The target is Immunity protein 8 of a polymorphic toxin system, from an unclassified Frondihabitans.

Target sequence: MTSQWTVQRFFDEIVPSAVLPAIATLLTPSERASVRIRIVDWEGADVSGETPIGENELMLEVTVLGEACGQYLFAPESVEEFERRFYNGLQDFISESTFGWGQLRGPVLPLSLDES

Starting nanobody, numbered sequentially along its chain: QVQLQESGGGLVQPGGSLRLSCAASGRTESILAMSWFRQAPGKEREFVATAFGAGGSAFYADSVQGRFTVSRDNAKNTVYLQMNSLKPEDTAVYYCAISWEVSLSPEADYWGQGTQVTVSS

This is the structural model for those sequences.
Amino acid sequence: MTSQWTVQRFFDEIVPSAVLPAIATLLTPSERASVRIRIVDWEGADVSGETPIGENELMLEVTVLGEACGQYLFAPESVEEFERRFYNGLQDFISESTFGWGQLRGPVLPLSLDES
Amino acid sequence: QVQLQESGGGLVQPGGSLRLSCAASGRTESILAMSWFRQAPGKEREFVATAFGAGGSAFYADSVQGRFTVSRDNAKNTVYLQMNSLKPEDTAVYYCAISWEVSLSPEADYWGQGTQVTVSS
Repeated sequence: MTSQWTVQRFFDEIVPSAVLPAIATLLTPSERASVRIRIVDWEGADVSGETPIGENELMLEVTVLGEACGQYLFAPESVEEFERRFYNGLQDFISESTFGWGQLRGPVLPLSLDES
Repeated sequence: QVQLQESGGGLVQPGGSLRLSCAASGRTESILAMSWFRQAPGKEREFVATAFGAGGSAFYADSVQGRFTVSRDNAKNTVYLQMNSLKPEDTAVYYCAISWEVSLSPEADYWGQGTQVTVSS
């Protein structure tokens, strides 16, 4: 996600196709009801929709029951690579969280997908 | 600083359709999501659907997937909810919400006054 991606485009296309489905898979209904999703800069401040991803230090922040999971948004990562990284990161976050301590939820994805 | 006005609610028979609208006015730049929530009597407000900026992307609660369609007219800062195949369990006050983040929690930055939808025979 690099020169053609803005924060607004990420919310328009990636959040509904990758982020929200992972949340729906890995969180219970009550946990999902608490979810907030932001993109923030390195100081934790909200950024405009026009902000380019890849030229800025931006983090996708997902809050669940008051606990936050952050994942940096980097230059050149495909949507598919991001989807896997986010899913795995959310699994790890849940296992370390107060509400999901020690749990491994959902299907375990392969570490790296072969060309299928 | 932002006002939201819902409209389109009413009484409808099961299987019927309604279309809700919500227009935002005031300081509306950089809104990331426009959403619908609903609250049935005696229950907590729950997420229904959210419309993202350009491109027509949407996300729905499981209970309405396939029956409801959310859309957004960014030029008018207006979100719509087309509700088809309505069921008695869809009876609720429907609230429009906006935020500068995406939230599935009923903790939006701004809320409308709500519009009543009643589905009964």

Every structure and outcome below is computed, and none has been confirmed by experiment.

## Step 1: S103V

Ser103, in the binder's CDR3, only grazes target Val35 and Arg36. Is S103V predicted to undermine what the starting design, our first template, does well?

Result: Yes, it undermines predicted binding, and no reliable bound arrangement emerges. Valine generally suits an extended backbone, and the serine's faint contacts do not explain the loss.

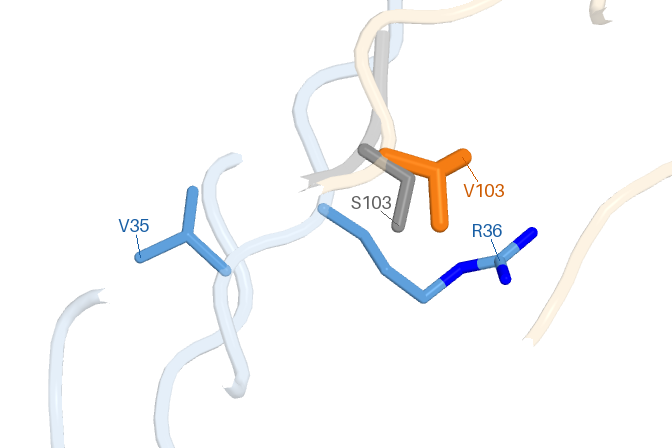
S103V beside target Val35 and Arg36, with the old side chain gray, the new one orange and target residues blue. Dashes in these pictures mark polar contacts in a single prediction; a bond that most other predictions lack is treated as absent in the text.

## Step 2: A54R

Binder Ala54, in CDR2, hydrogen-bonds through its backbone to Asp12 on a target helix. Would A54R hurt the modelled grip?

Result: Yes, predicted binding weakens, and the binder's placement becomes uncertain. Arginine near an aspartate looks attractive, but charge matching is evidently not enough in this template.

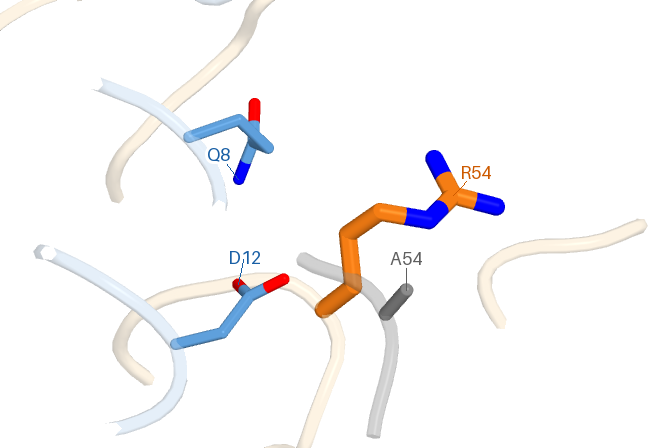
A54R with target Gln8 and Asp12.

## Step 3: F52Q, G53F and E101M

Binder Phe52 rests against target Phe11, Val15, Pro16 and Leu20, while Gly53 skims Gln8 and Asp12. In CDR3, Glu101 forms salt bridges with target Arg36 and Arg38. Do F52Q, G53F and E101M together leave predicted binding intact?

Result: No, they impair it, leaving no dependable model of the complex. Lost hydrophobic contact, added bulk and lost charge pairing could each contribute.

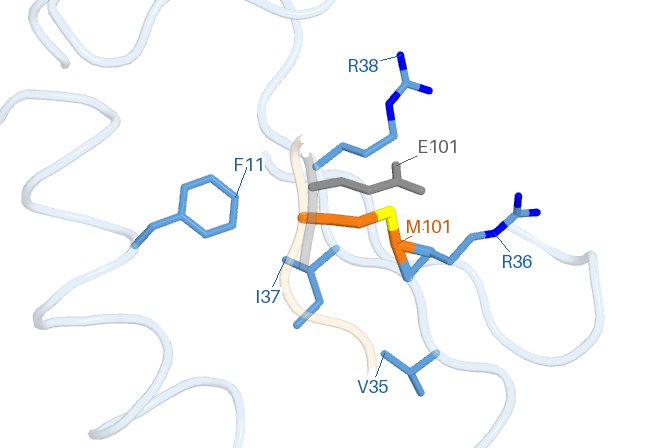
E101M with target Phe11, Arg36, Ile37 and Arg38.

## Step 4: G55L

Binder Gly55, in CDR2, has no lasting contact with the target. Does G55L undermine the template's predicted binding?

Result: No, it keeps pace. Leu55 lies against target Asp12 and hydrogen-bonds to it through the backbone, while binder Ala54 gains contact with Gln8. There seems to be room here, though a hydrocarbon offers little to an acidic surface. Gly55 stays.

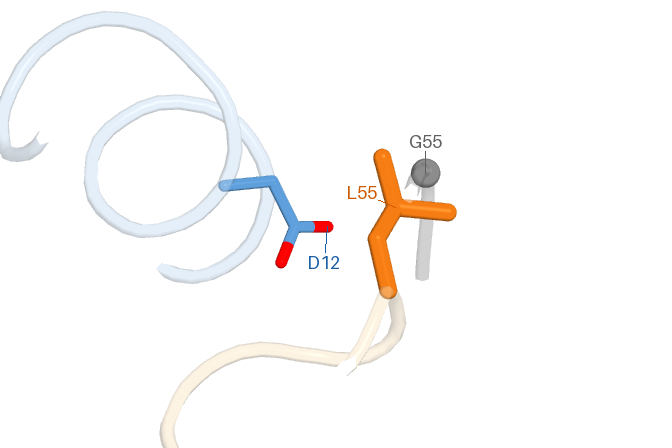
G55L next to target Asp12.

## Step 5: F52I

The ring of binder Phe52 covers the helical patch of target Phe11, Val15, Pro16 and Leu20. Would F52I hurt the binder's expected hold?

Result: No, it is predicted to improve it, and this variant becomes the template. Ile52 keeps Phe11 and Leu20 but gives up Val15 and Pro16. A smaller hydrophobic side chain may let CDR2 settle more comfortably, although the contacts alone do not explain the gain.

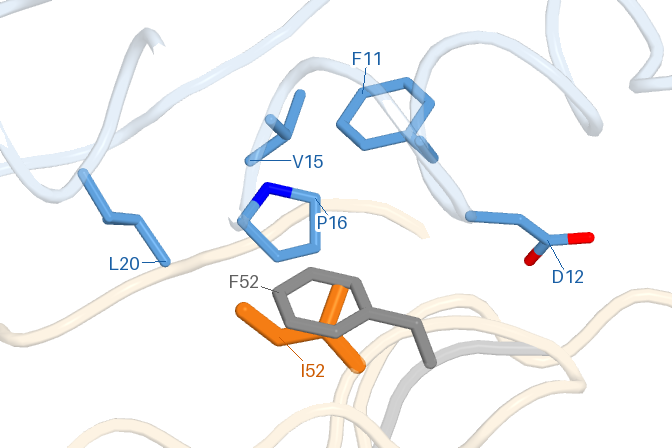
F52I with target Phe11, Val15, Pro16 and Leu20.

## Step 6: A54P, L104S and S105N

Binder Ala54 has its backbone bond to target Asp12. Leu104 touches target Arg32 and Val35 and pairs backbones with Val35, while Ser105 pairs backbones with Ala33 and touches Ser34. Do A54P, L104S and S105N leave modelled binding intact?

Result: No, they impair it, and the binder finds no convincing position. Proline lacks a backbone NH and serine lacks leucine's hydrophobic bulk, but no single substitution can be blamed.

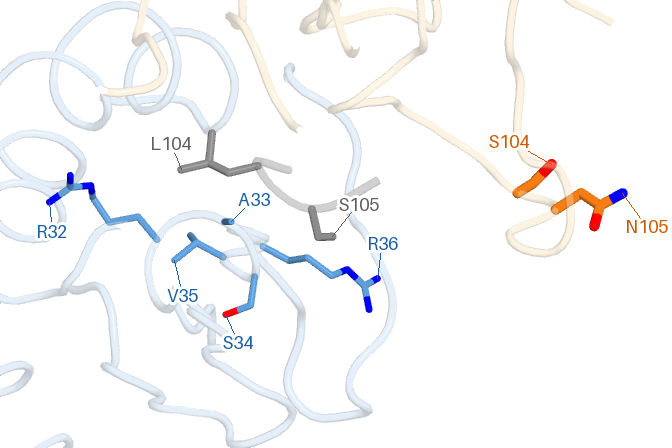
L104S and S105N, laid onto the template's pose, with target Arg32, Ala33, Ser34 and Val35.

## Step 7: E101G, V102S and L104I

Binder Glu101 pairs with target Arg36 and Arg38. Val102 nestles against Phe11 and Ile37, sharing a backbone hydrogen bond with Ile37, and Leu104 contacts Arg32 and Val35. Do E101G, V102S and L104I undermine the modelled interface?

Result: Yes, predicted binding falls sharply, with no trustworthy bound structure. Removing charge and hydrophobic contact together probably destabilizes CDR3 along the target's strand, though the individual effects are not separated.

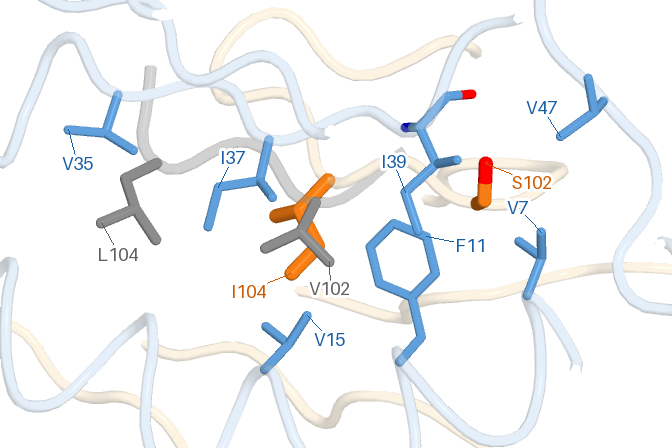
V102S and L104I, superposed on the template's pose, with target Phe11, Val15, Val35 and Ile37.

## Step 8: L32I, A54R and S103V

Binder Leu32, in CDR1, touches target Phe11. Ala54 bonds to Asp12, and Ser103 brushes Val35 and Arg36. Would L32I, A54R and S103V together hurt the predicted grip?

Result: No, they are predicted to improve it greatly, and all three enter the template. Ile32 still meets Phe11, Arg54 keeps the backbone bond while lying along Gln8 and Asp12, and Val103 leans on Arg36. Binder Leu104 loses its contact with Arg32.

A54R and S103V each did harm alone in the starting design, so their effects appear to depend on context. Ile52, Ile32 or the combination itself may allow the added contacts, and no one substitution earns the credit.

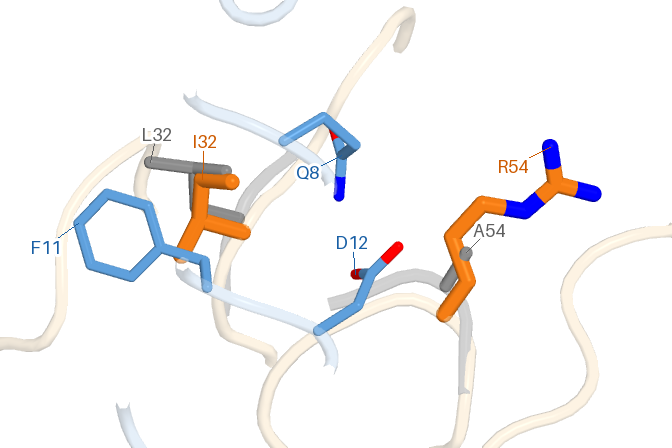
A54R and L32I with target Gln8, Phe11 and Asp12.

## Step 9: L104M

Binder Leu104 now meets target Val35, a loop residue just before the strand, through both side chain and backbone. Does L104M leave computed binding intact?

Result: Yes, essentially untouched. Met104 preserves both interactions and also reaches Ala33, while binder Phe59 gains contact with target Arg32. Methionine probably serves as an equivalent hydrophobic filler. The template keeps leucine.

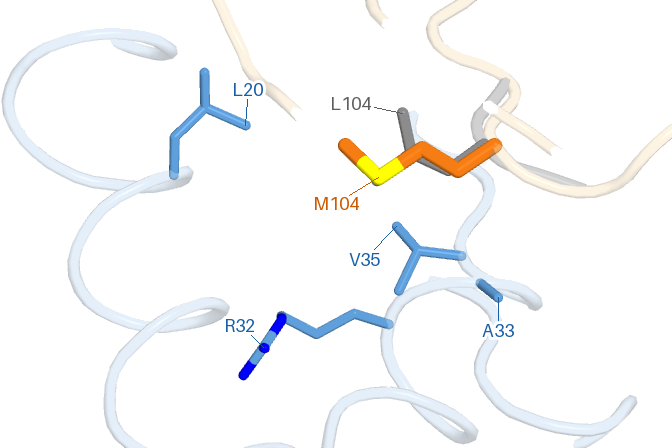
L104M with target Leu20, Arg32, Ala33 and Val35.

## Step 10: G53Q

Binder Gly53 sits close to target Gln8, Phe11 and Asp12 while making little contact. Does G53Q undermine what the template is predicted to do well?

Result: Yes, severely, and the complex can no longer be modelled with confidence. The helix may leave no room for this side chain, or CDR2 may need a backbone shape that glycine adopts most easily.

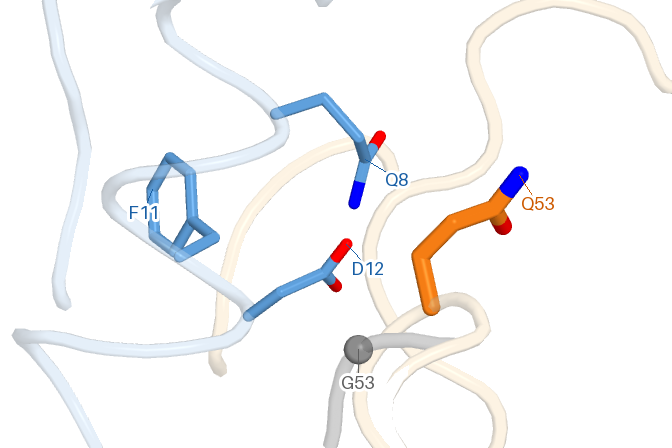
G53Q facing target Gln8, Phe11 and Asp12.

## Step 11: L104E

Binder Leu104 supplies a nonpolar contact and a backbone bond to target Val35. Would L104E hurt the expected grip?

Result: Yes, predicted binding weakens greatly, and no clear binding mode remains. Since leucine and methionine both suit this position, the likely cost is pressing a charged carboxylate against a hydrophobic spot.

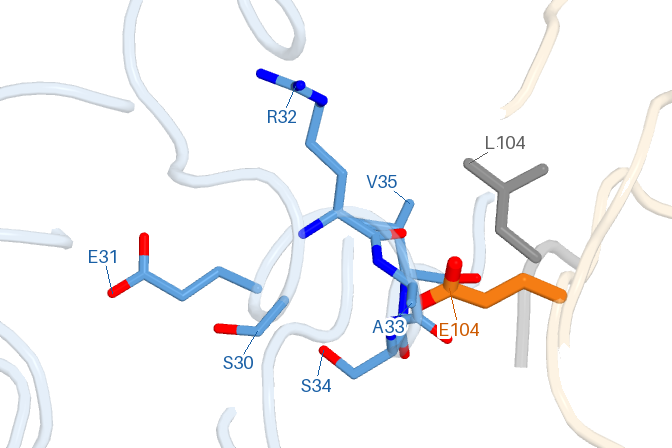
L104E, placed on the template's pose, with target Arg32, Ala33, Ser34 and Val35.

## Step 12: S30I, G53K and S57D

Binder Ser30, in CDR1, grazes target Gln8. Gly53 skims the same helix, and Ser57 rests on Pro16. Do S30I, G53K and S57D leave predicted binding intact?

Result: No, they impair it badly, and the binder's position is unresolved. Losing Gly53 could be enough, as step 10 suggests, so little can be concluded about the other two substitutions.

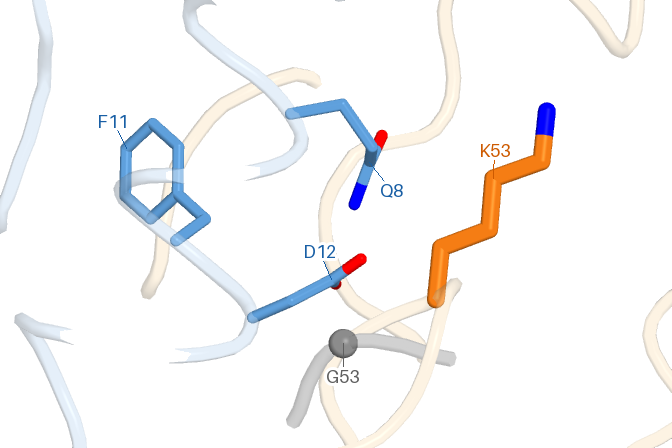
G53K with target Gln8, Phe11 and Asp12.

## Step 13: G53K, F59M and S105G

Binder Gly53 lies near target Phe11 and Asp12, and Phe59, in CDR2, covers Leu20 and Ala24. Ser105 touches Ser34 and bonds to the backbone of Ala33. Do G53K, F59M and S105G undermine modelled binding?

Result: Yes, by a wide margin, with no credible docking. Lys53 is again a suspect, though removing an aromatic ring and loosening CDR3 may add to the loss.

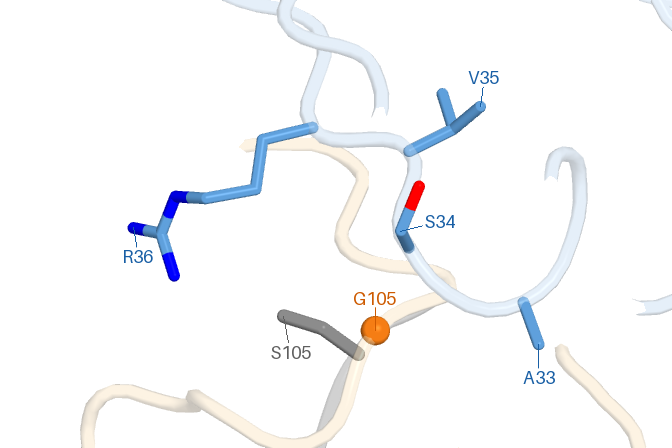
S105G with target Ala33, Ser34, Val35 and Arg36.

## Step 14: E101G

Binder Glu101 forms salt bridges with Arg36 and Arg38, which project from the same face of the target's strand. Would E101G alone hurt the computed hold?

Result: Yes, predicted binding weakens. The binder still docks, but Gly101 loses the salt bridges and only brushes Phe11 and Ile37. Charge pairing here probably strengthens the interface without being essential to its arrangement.

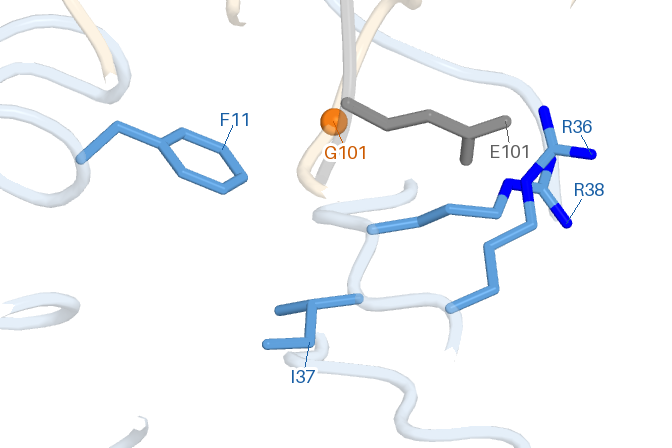
E101G with target Phe11, Arg36, Ile37 and Arg38.

## Step 15: G53L, S105Y and P106R

Binder Gly53 lies beside target Gln8, Phe11 and Asp12. Ser105 meets Ala33 and Ser34, and Pro106 just reaches Ala33. Do G53L, S105Y and P106R leave expected binding intact?

Result: No, the predicted loss is large, and no reliable complex forms. Replacing Gly53 may suffice, while extra bulk and the loss of proline's rigidity could also disturb CDR3.

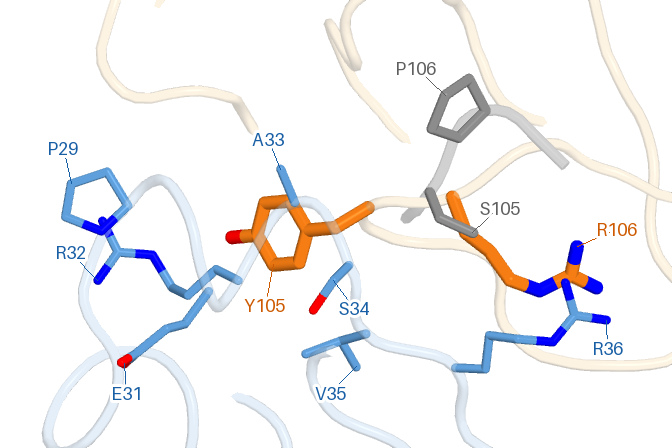
S105Y and P106R, overlaid on the template's pose, with target Arg32, Ala33, Ser34 and Val35.

## Step 16: I52R, S105N and P106R

In this template, binder Ile52 contacts target Leu20, while Ser105 and Pro106 sit by Ala33. Do I52R, S105N and P106R undermine predicted binding?

Result: Yes, heavily, and the binder has no well-defined placement. Arg52 would bring charge to a hydrophobic patch, and Arg106 would add positive charge near an arginine-rich surface. Neither explanation is tested separately.

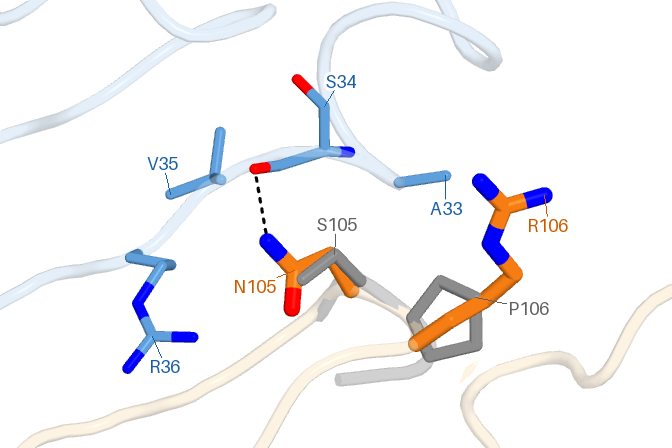
S105N and P106R with target Ala33, Ser34, Val35 and Arg36.

## Step 17: F59E

Binder Phe59 lies across the helical target residues Leu20 and Ala24. Would F59E hurt the modelled grip?

Result: Yes, it is predicted to weaken binding. Glu59 retains Leu20 but loses Ala24. Binder Ile52, Leu104 and Ser105 also lose their packing against target Leu20, Val35 and Ser34, respectively. The ring probably both covers nonpolar surface and helps seat the loops, jobs that glutamate does poorly.

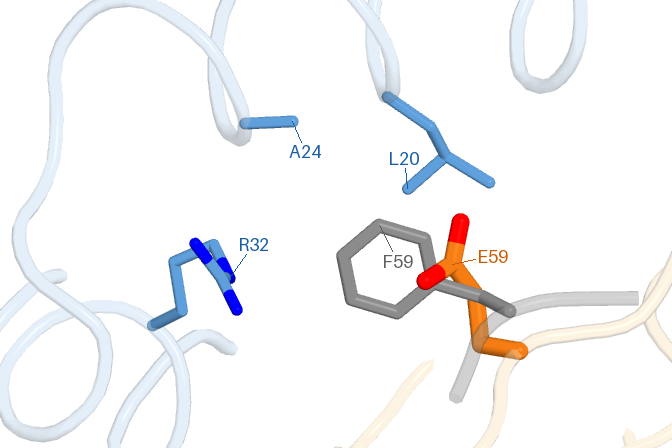
F59E with target Leu20, Ala24 and Arg32.

## Step 18: G55R

Binder Gly55 still makes no consistent contact with the target. Does G55R leave predicted binding intact?

Result: Yes, and it improves it, so Arg55 joins the template. It lies against target Glu13 and forms a salt bridge with it. Leucine made no overall difference here in an earlier template, which suggests that reach and positive charge matter more than bulk alone.

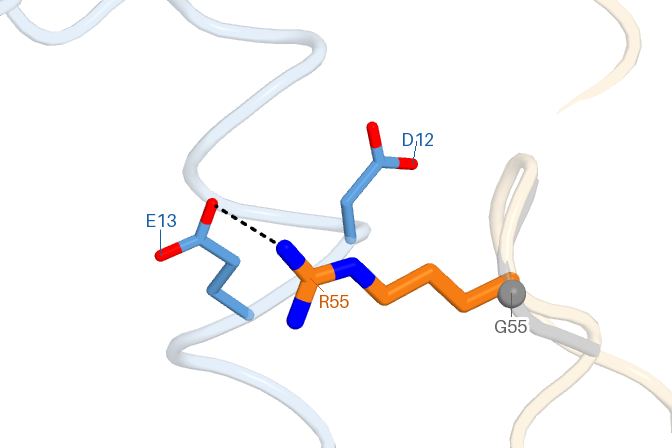
G55R with target Asp12 and Glu13.

## Step 19: G53S, V102D and V103Q

Binder Gly53 skims target Gln8, Phe11 and Asp12. Val102 contacts Phe11 and Ile37 and bonds to the Ile37 backbone, while Val103 rests on Arg36. Do G53S, V102D and V103Q undermine the computed interface?

Result: Yes, predicted binding drops steeply, with no dependable bound arrangement. Aspartate between hydrophobic residues is a plausible cause, but so is losing Gly53 or the strand-favoring Val103.

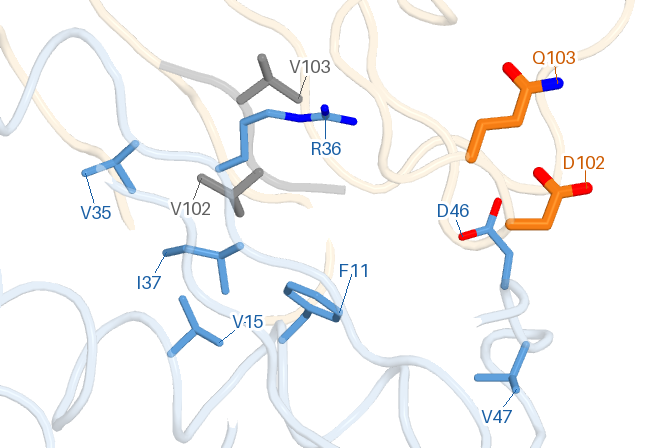
V102D and V103Q, laid onto the template's pose, with target Phe11, Val35, Arg36 and Ile37.

## What the predictions favor

The best design is the template from step 18, carrying L32I, F52I, A54R, G55R and S103V. It is predicted to bind far better than the starting nanobody, with moderate confidence in the modelled interface.

Final sequence: QVQLQESGGGLVQPGGSLRLSCAASGRTESIIAMSWFRQAPGKEREFVATAIGRRGSAFYADSVQGRFTVSRDNAKNTVYLQMNSLKPEDTAVYYCAISWEVVLSPEADYWGQGTQVTVSS

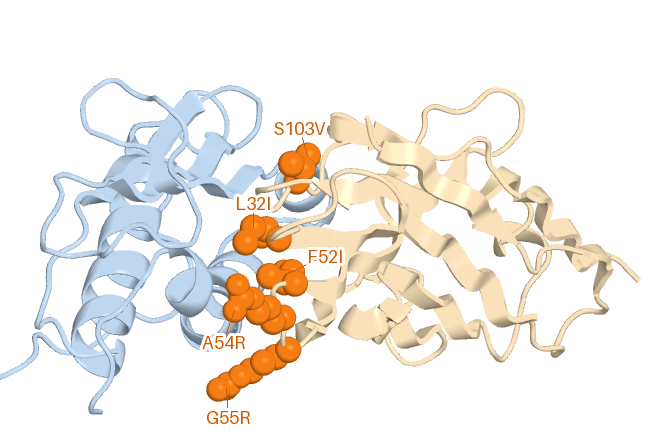
The final complex, with the target pale blue, the binder pale orange and side chains that differ from the start as orange spheres.

The predictions favor a CDR3 that runs along target Ala33 to Arg38, held by backbone hydrogen bonds from binder Val102, Leu104 and Ser105. Position 102 faces target Phe11 and Ile37 with a compact hydrophobic side chain, and position 104 accepts leucine or methionine against Val35. Acidic residues complement the target's arginines: binder Glu101 and Glu107 pair with Arg36, and framework Asp62 pairs with Arg32 in the final model.

On the target's helices, the favored design places binder Ile32 against Phe11, Ile52 against Leu20, Ser57 against Pro16 and aromatic Phe59 across Leu20 and Ala24. Arginine at binder position 55 suits target Glu13. Arg54 and Val103 are supported only as part of the combination with Ile32 and Ile52.

The predictions argue against glutamate at binder positions 59 and 104, and against removing the charge at 101. They also favor keeping Gly53, since every variant replacing it fares worse, although only glutamine is tested alone.